# Side-chain swaps in a minibinder against a DUF3127 protein

The target is a DUF3127 domain-containing protein from Planctomycetia. Its site is a surface of strands and adjoining loops that mixes aromatic and charged side chains.

Target sequence: MSDSTVSGQVLLIEPVRSFGQSGFRKRLVVIQQARGKTTNYVPLDFVGDACSSVDDLREGDVIRVTYRLSGRRWQRDETAEVRYFLSVEALSFDFVEDARPPARPSGGSERRASRNAQTADSPF

The starting binder has 67 residues in three helices: DEEEMIRDMFYIVEWLAALYRARGLSSRRDLERGARELRRIFRNMGVRDEKTIRQFLNLFIELVRRQ

Predicted starting complex, target first:
């Protein structure tokens, strides 16, 4: 079975988020694709162990992402409208332009991936 | 399975936050009502861990307020 791939230029890299007792990790990366007069934006969820590979990635990089589709069906109760959710889950990526000089490992020095925001007190 | 439950919670929070943003619902009272609804939903899904619930309530508030 062929892998599903999508290519584009990295527009946005969000900080990793960890949820639950297991510390399930999720990290959003958005790639963009020129489509004539418009730009197509593809949000990609890097999950679990794949999140660490994002440390090698920088805005502006052109990559080919291997992904799977994660779809879920949900209904609040038996009388509510059924909803279908979709995520494009990134499994891995390759750089498209292989002549680019190897980047020095400096990806963490200017990142603003502070986790301080989750200590905000909530009255709920 | 906690991982699948976490995925569902994330989708539900994103959905409700998008709905609130689309309707201009961002007041403190709006956010309190949304948080109560999310707690009810999570409880009905069998989510018991208060720390995890609070993580997602904080995410909901963040997403509604995101410009």
């Amino acid at each position: 079975m062929s892998d599903s791939t999508v290519s584009g230029q990295v527009l946005l890299i969000e900080p990793v988020r960890s949820f639950g007792q297991s510390g399930f990790r999720k990290r959003l990366v958005v790639i963009q694709q020129a489509r004539g007069k418009t730009t197509n934006y593809v949000p990609l969820d890097f999950v679990g162990d794949a999140c660490s590979s994002v440390d090698d990635l920088r805005e502006g990089d052109v990559i080919r992402v291997t992904y799977r589709l994660s779809g879920r069906r949900w209904q609040r109760d038996e009388t509510a409208e059924v909803r279908y959710f979709l995520s494009v889950e990134a499994l891995s990526f390759d750089f498209v332009e292989d002549a680019r000089p190897p980047a020095r490992p400096s990806g963490g020095s200017e990142r603003r991936a502070s986790r301080n925001a989750q200590t905000a007190d909530s009255p709920f | 399975d906690e991982e699948e439950m976490i995925r569902d919670m994330f989708y539900i929070v994103e959905w409700l936050a998008a709905l609130y943003r689309a309707r201009g619902l961002s007041s403190r009272r709006d956010l309190e009502r949304g948080a109560r609804e999310l707690r009810r939903i999570f409880r009905n899904m069998g989510v018991r861990d208060e720390k995890t619930i609070r993580q997602f309530l904080n995410l909901f508030i963040e997403l509604v307020r995101r410009q």

All structures and binding effects described here, however plausible, are computed and have not been measured. Each round makes two swaps in the parent, the best design so far.

## Helix 1 and the target's strands

Round 1 pairs W15Y with R40N, after which predicted affinity is about the same. Tyrosine preserves binder Trp15's contacts with target Trp74, Arg83 and Phe85, suggesting that a smaller ring can serve here. Neither residue at binder position 40 steadily touches the target. The starting design remains the parent.

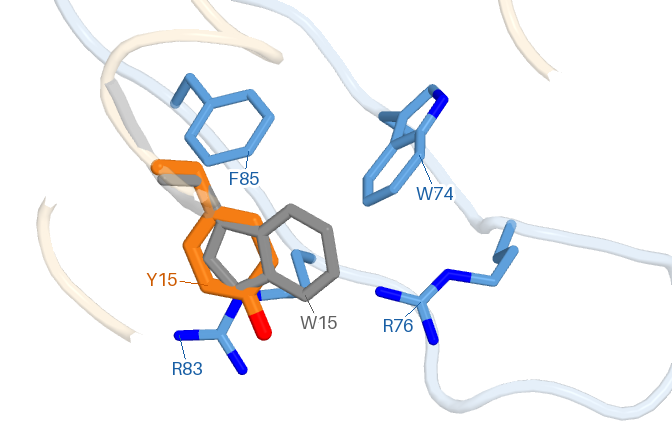
W15Y is shown near target Trp74, Arg83 and Phe85, with the old side chain gray, the new one orange and target residues blue. Dashes in these pictures mark polar contacts in a single prediction; the text goes by what most predictions agree on, which may be fewer bonds.

In round 2, the W15Y and F56I variant is predicted to bind less tightly than the parent and is dropped. Both positions keep their partners, with Ile56 in helix 3 still against target Phe19. However, the pose shifts, and binder Asp49 and Thr52 lose their packing against target Gln21 and Gly20, which may explain the decline.

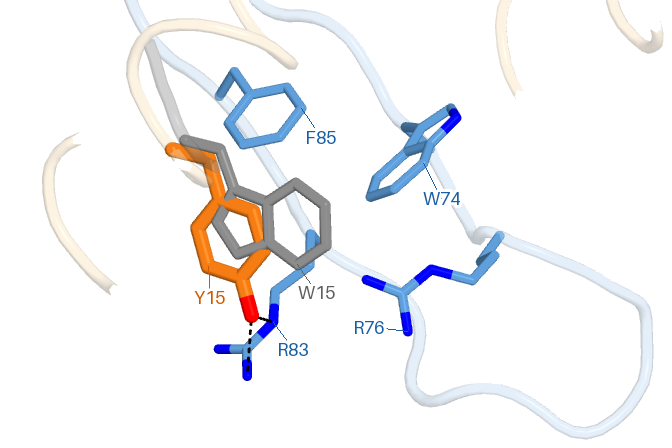
W15Y is shown with target Trp74, Arg76, Arg83 and Phe85.

Round 3 introduces D8L and Y11E, which together favor modelled binding. Binder Asp8 gives up a salt bridge to target Arg72, and leucine instead nestles against Arg72, Trp74 and Phe85. Glu11 takes over the salt bridge and still touches Phe85, though it loses tyrosine's hydrogen bond to target Ser70 and contact with Ser87. Moving the charge apparently lets a hydrophobic side chain meet the aromatic patch while Arg72 stays paired. This variant becomes the parent.

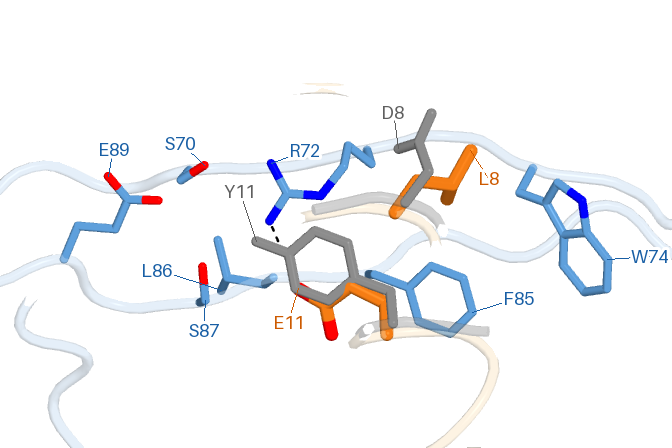
D8L and Y11E are shown with target Ser70, Arg72, Trp74 and Phe85.

With I6W and E14Q in round 4, predicted affinity stays level, and the parent is retained. Binder Ile6 lies against target Phe19 and Phe24, whereas tryptophan meets Gly20 and Phe24. Neutralizing binder Glu14 removes its salt bridge to target Lys26, which therefore seems dispensable.

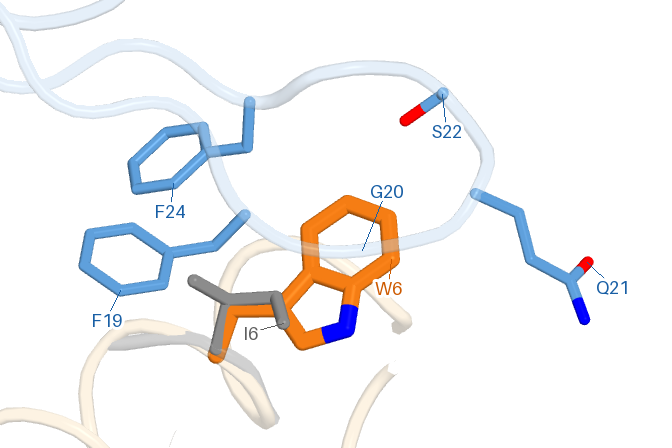
I6W is shown with target Phe19, Gly20 and Phe24.

When F10I and F56I are included in round 5, the binder is predicted to outbind the parent, and both swaps are carried forward. Each isoleucine retains its predecessor's contact with target Phe19, while position 10 no longer reaches Lys26. Binder Glu11 now also leans against target Arg72. Smaller side chains may fit better around Phe19, but the contacts do not clearly explain the gain.

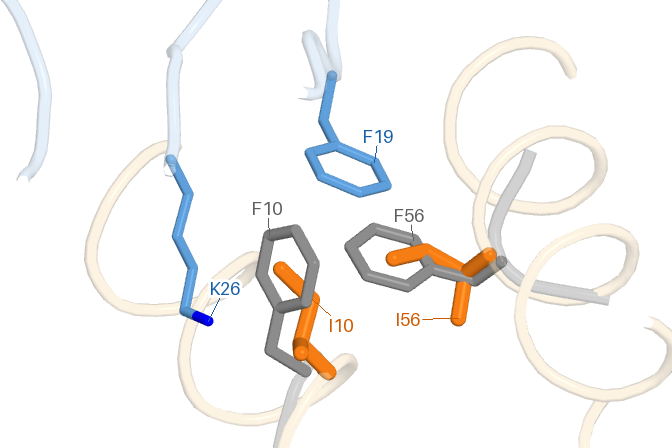
F10I and F56I are shown with target Phe19 and Lys26.

## The patch around target Arg72, Trp74 and Phe85

After L8T and Q55L in round 6, predicted affinity is far lower, and the binder adopts another pose. Thr8 leaves the patch for target Phe19 and Lys26. Leu55, lacking the glutamine's hydrogen bond to the target's Gly20 backbone, ends up beside Trp74 and Arg76. Either lost anchor could be responsible, and the parent stands.

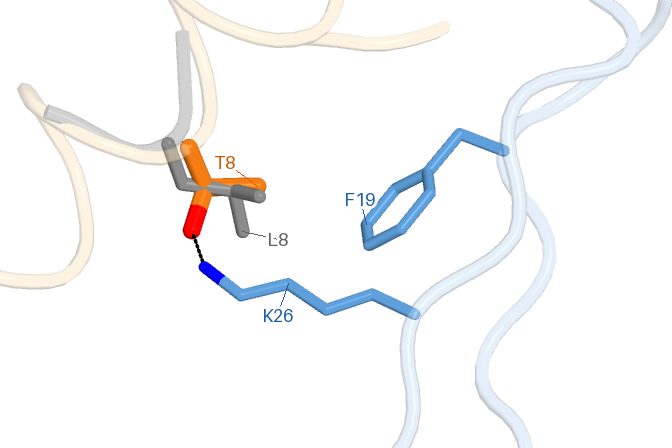
L8T is shown near target Phe19 and Lys26, with the old binder laid onto the new pose.

In round 7, the L8D and E11Y variant is predicted to bind much less tightly and is discarded. Restoring these starting residues now changes the pose. Binder Asp8 forms salt bridges with target Arg17 and Lys26, while Tyr11 loses Phe85 and hydrogen-bonds to target Asp45. The new polar contacts apparently cannot replace the combination of leucine packing and an acid at Arg72.

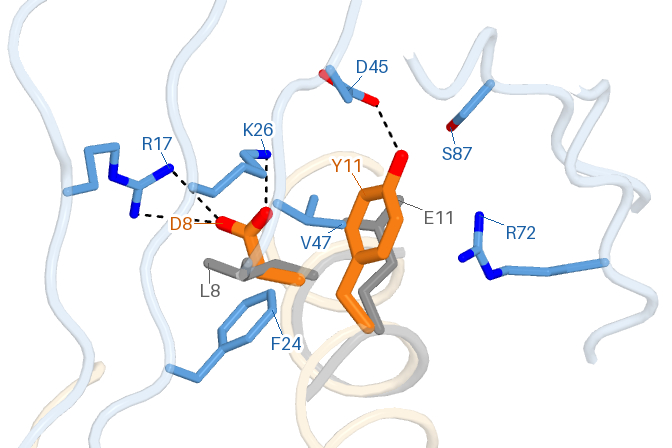
L8D and E11Y are shown near target Arg17, Lys26, Asp45 and Arg72, with the old binder overlaid on the new pose.

Round 8 combines W15M and Q55F, which strongly disfavor modelled binding and are not kept. Methionine reaches target Trp74 and Arg83 but misses Phe85, which binder Ile12 also loses. Phe55 still touches target Phe19, but its ring cannot hydrogen-bond to Gly20. Both losses may contribute.

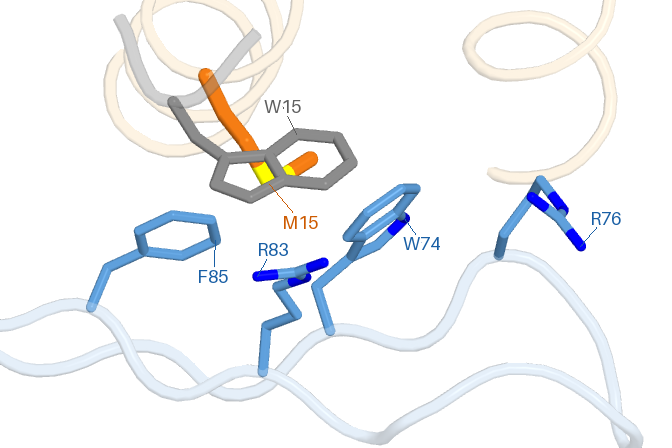
W15M is shown with target Trp74, Arg83 and Phe85.

With E11Y and I12F in round 9, predicted affinity sinks far below that of the parent, which is retained. Tyr11 contacts target Arg72, Phe85 and Ser87 but supplies no salt bridge. Phe12 keeps isoleucine's partners, target Trp74 and Phe85, while binder Trp15 loses Trp74, perhaps through crowding.

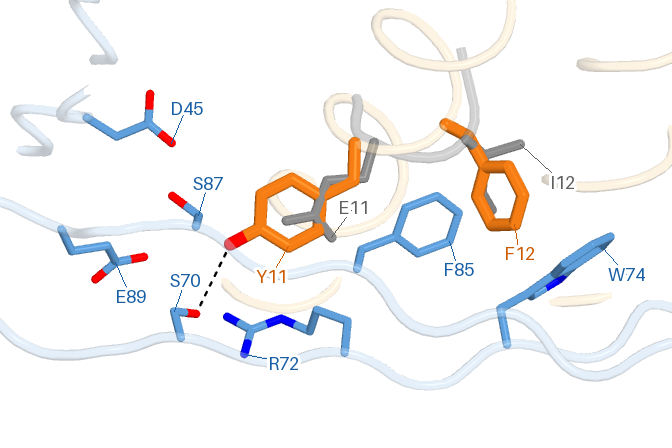
E11Y and I12F are shown with target Arg72, Trp74, Phe85 and Ser87.

## The target's Gly20 loop and the neighboring strands

Carrying E2D and Q55W in round 10, the binder is expected to underperform the parent, so neither swap is adopted. Binder Glu2 hydrogen-bonds to target Gln21 and Ser22, whereas the shorter aspartate makes no lasting contact. Trp55 rests against target Phe19 and Gly20 without the backbone hydrogen bond, and binder Asp49 loses its own bond to Gln21.

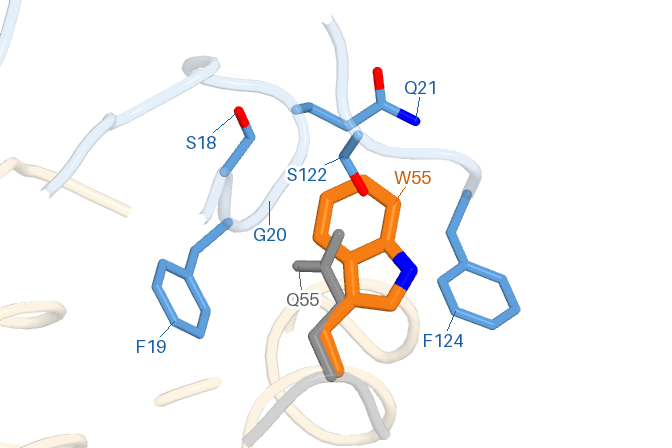
Q55W is shown with target Phe19, Gly20 and Gln21.

After Q55E and I56F in round 11, predicted affinity is essentially unchanged, and the parent stays. Glu55 loses contact with target Phe19 but preserves the Gly20 hydrogen bond, and Phe56 meets Phe19 as isoleucine does. Tolerance of this reversion hints that F10I matters more in round 5, although no variant isolates it.

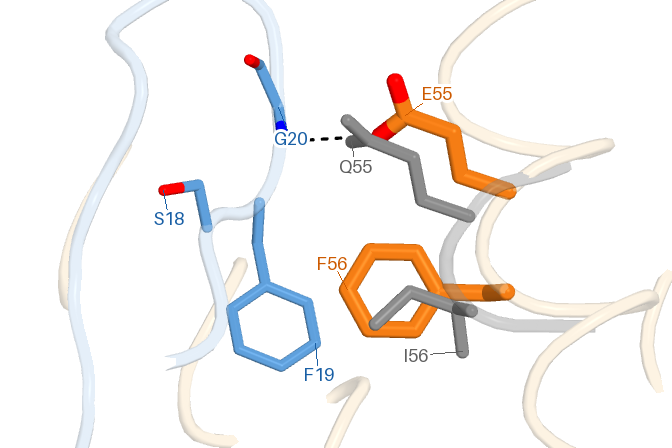
Q55E and I56F are shown with target Ser18, Phe19 and Gly20.

In round 12, the E3D and L8S variant is predicted to bind far less tightly and is set aside. In a new pose, binder position 3 trades target Phe24 for Phe85 and a salt bridge to Arg83, while Ser8 only grazes Lys26. As in rounds 6 and 7, a small polar residue at position 8 accompanies reorientation, suggesting that leucine holds helix 1 in place.

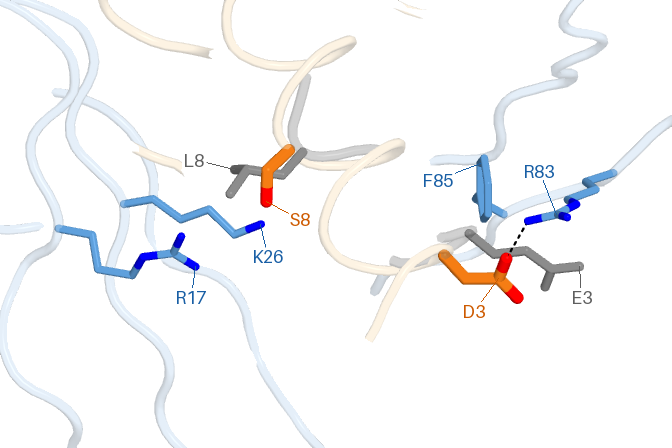
E3D and L8S are shown near target Lys26, Arg83 and Phe85, with the old binder overlaid on the new pose.

Round 13 pairs E2D with Q55E, with a neutral influence on modelled binding and no change of parent. Asp2 again disengages, but Glu55 keeps both target Phe19 and the Gly20 hydrogen bond, and binder Lys51 also bonds to that backbone. Because round 10 shares E2D, its decline probably reflects the tryptophan at position 55.

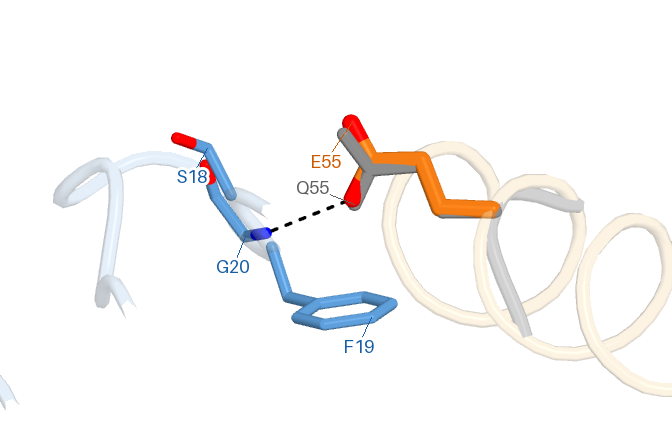
Q55E is shown with target Ser18, Phe19 and Gly20.

With R7Y and I12M in round 14, predicted affinity falls steeply, and the pair is dropped. Binder Arg7, despite lying near the like charge of target Arg72, forms a salt bridge with Glu89 and hydrogen bonds with Ser70 and Ser87. Of these bonds, tyrosine keeps only the one to Ser87. The pose changes, carrying position 12 from target Trp74 and Phe85 to Phe19 and Phe24. The two swaps' effects cannot be separated.

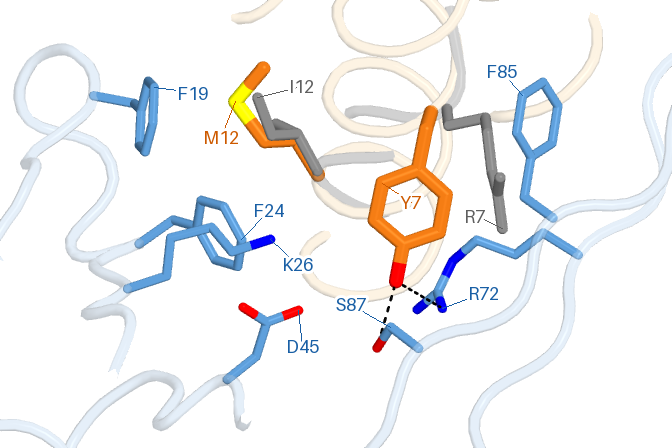
R7Y and I12M are shown near target Phe19, Phe24, Phe85 and Ser87, with the old binder overlaid on the new pose.

With W15Y and Q55E included in round 15, the binder is expected to track the parent closely and does not replace it. Tyr15 keeps tryptophan's partners and adds a hydrogen bond to target Arg83, while Glu55 maintains the Gly20 bond. These conservative swaps seem to preserve the chemistry each position needs.

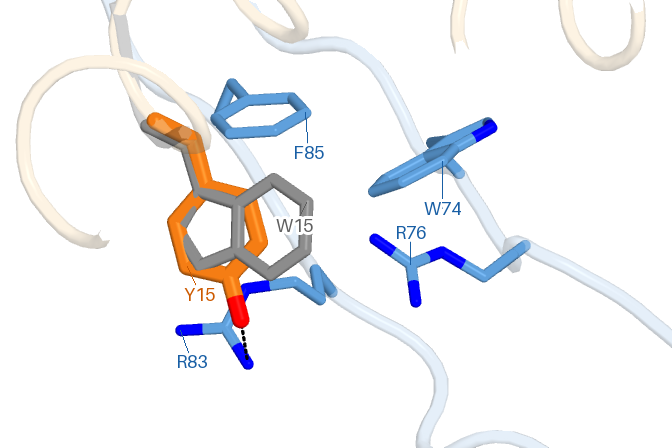
W15Y is shown beside target Trp74, Arg83 and Phe85.

## The binder's Asp49 loop and the helix 1 face

After D49Y and T52V in round 16, predicted affinity is much lower, so the parent is kept. Binder Asp49, in the loop before helix 3, hydrogen-bonds to target Gln21, but tyrosine finds no steady partner. Thr52 only brushes target Gly20 and Gln21, whereas Val52 meets Trp74 in an altered pose. Losing the polar tether may let the binder reorient.

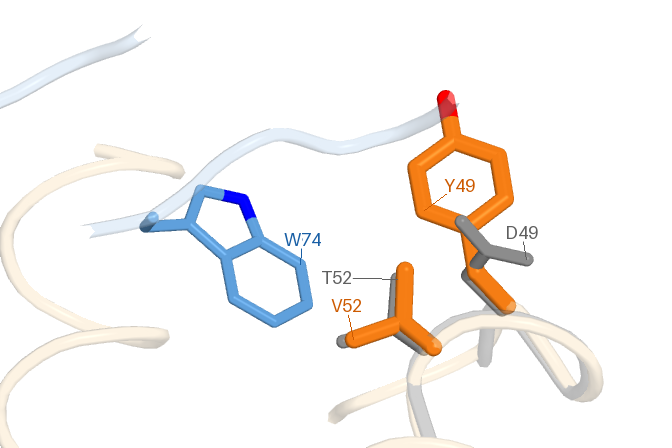
D49Y and T52V are shown with target Trp74, with the old binder overlaid on the new pose.

In round 17, the E11Y and W15F variant is predicted to bind less tightly and is not adopted. Tyr11 regains its hydrogen bond to target Ser70 at the expense of the Arg72 salt bridge. Phe15 touches target Arg83 and Phe85 but not Trp74. Every return to Tyr11 accompanies a decline, consistent with a preference for glutamate.

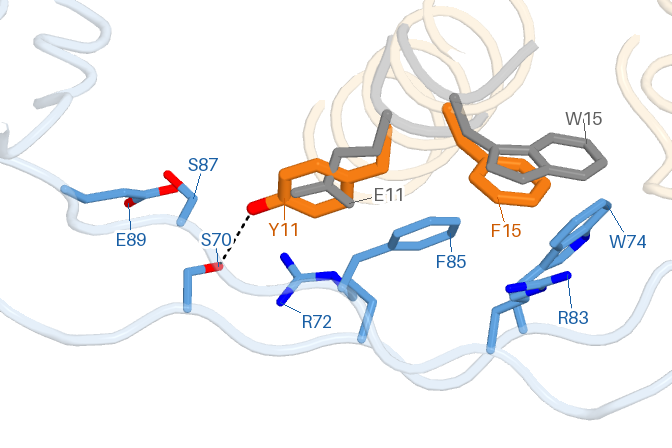
E11Y and W15F are shown with target Ser70, Arg72, Trp74, Arg83 and Phe85.

Round 18 introduces I6Y and W15D, which strongly disfavor modelled binding and are discarded. Binder Tyr6 exchanges target Phe19 for Gly20, as tryptophan does without penalty in round 4. Asp15 gains a salt bridge to target Arg83 but loses Trp74. The missing ring at position 15 is thus the likelier cause.

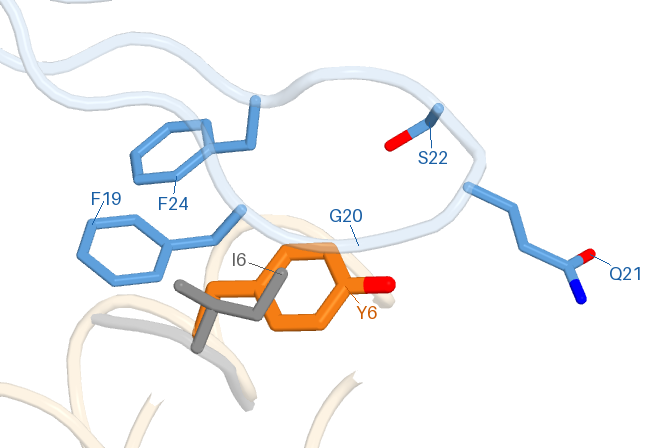
I6Y is shown with target Phe19, Gly20 and Phe24.

With I6H and D49Y in round 19, predicted affinity drops far below the parent's, and neither is kept. The binder docks differently, with His6 against target Trp74 instead of Phe19 and Phe24, and Tyr49 again unengaged. The parallel with round 16 implicates D49Y, though the more polar histidine may contribute.

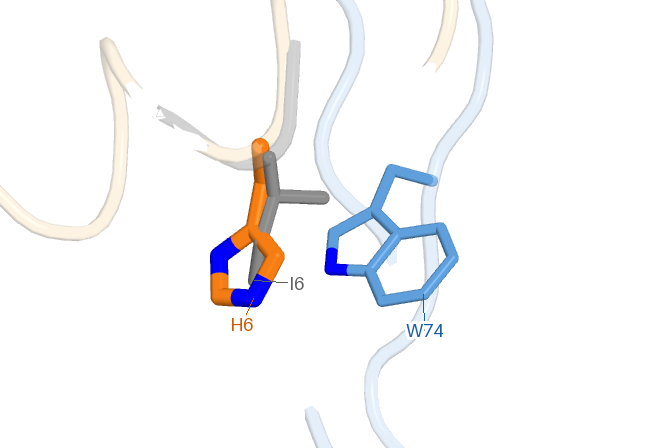
I6H is shown near target Trp74, with the old binder overlaid on the new pose.

## The interface as a whole

The best design comes from round 5 and carries D8L, F10I, Y11E and F56I. Its interface is confidently modelled, and it is predicted to bind far better than the starting design.

Final sequence: DEEEMIRLMIEIVEWLAALYRARGLSSRRDLERGARELRRIFRNMGVRDEKTIRQILNLFIELVRRQ

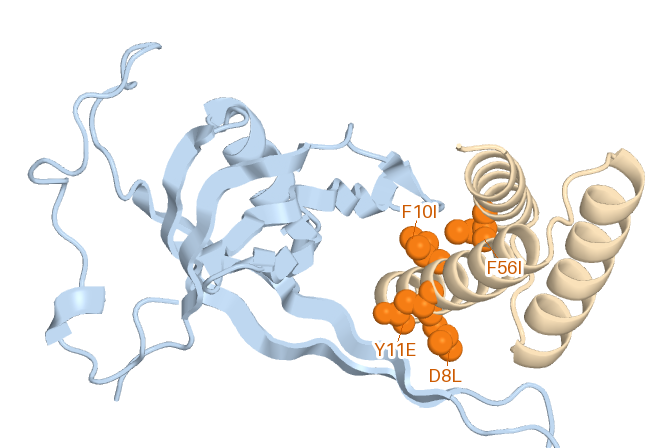
The final complex is shown with the target pale blue, the binder pale orange and side chains that differ from the start as orange spheres.

Although paired swaps leave individual contributions uncertain, the predictions favor a binder that covers both aromatic patches. At target Trp74 and Phe85, they favor leucine at binder position 8, isoleucine at 12, and tryptophan or tyrosine at 15. Target Phe19 and Phe24 suit hydrophobic residues at binder positions 6, 10 and 56, with isoleucine sufficient at each.

Around these patches, the predictions favor binder Glu11 paired with target Arg72, Arg7 with target Glu89, Asp49 with target Gln21, and glutamine or glutamate at 55 bonded to the target's Gly20 backbone. They argue against small polar residues at position 8, tyrosine at 11 or 49, nonaromatic residues at 15, and hydrophobic residues at 55.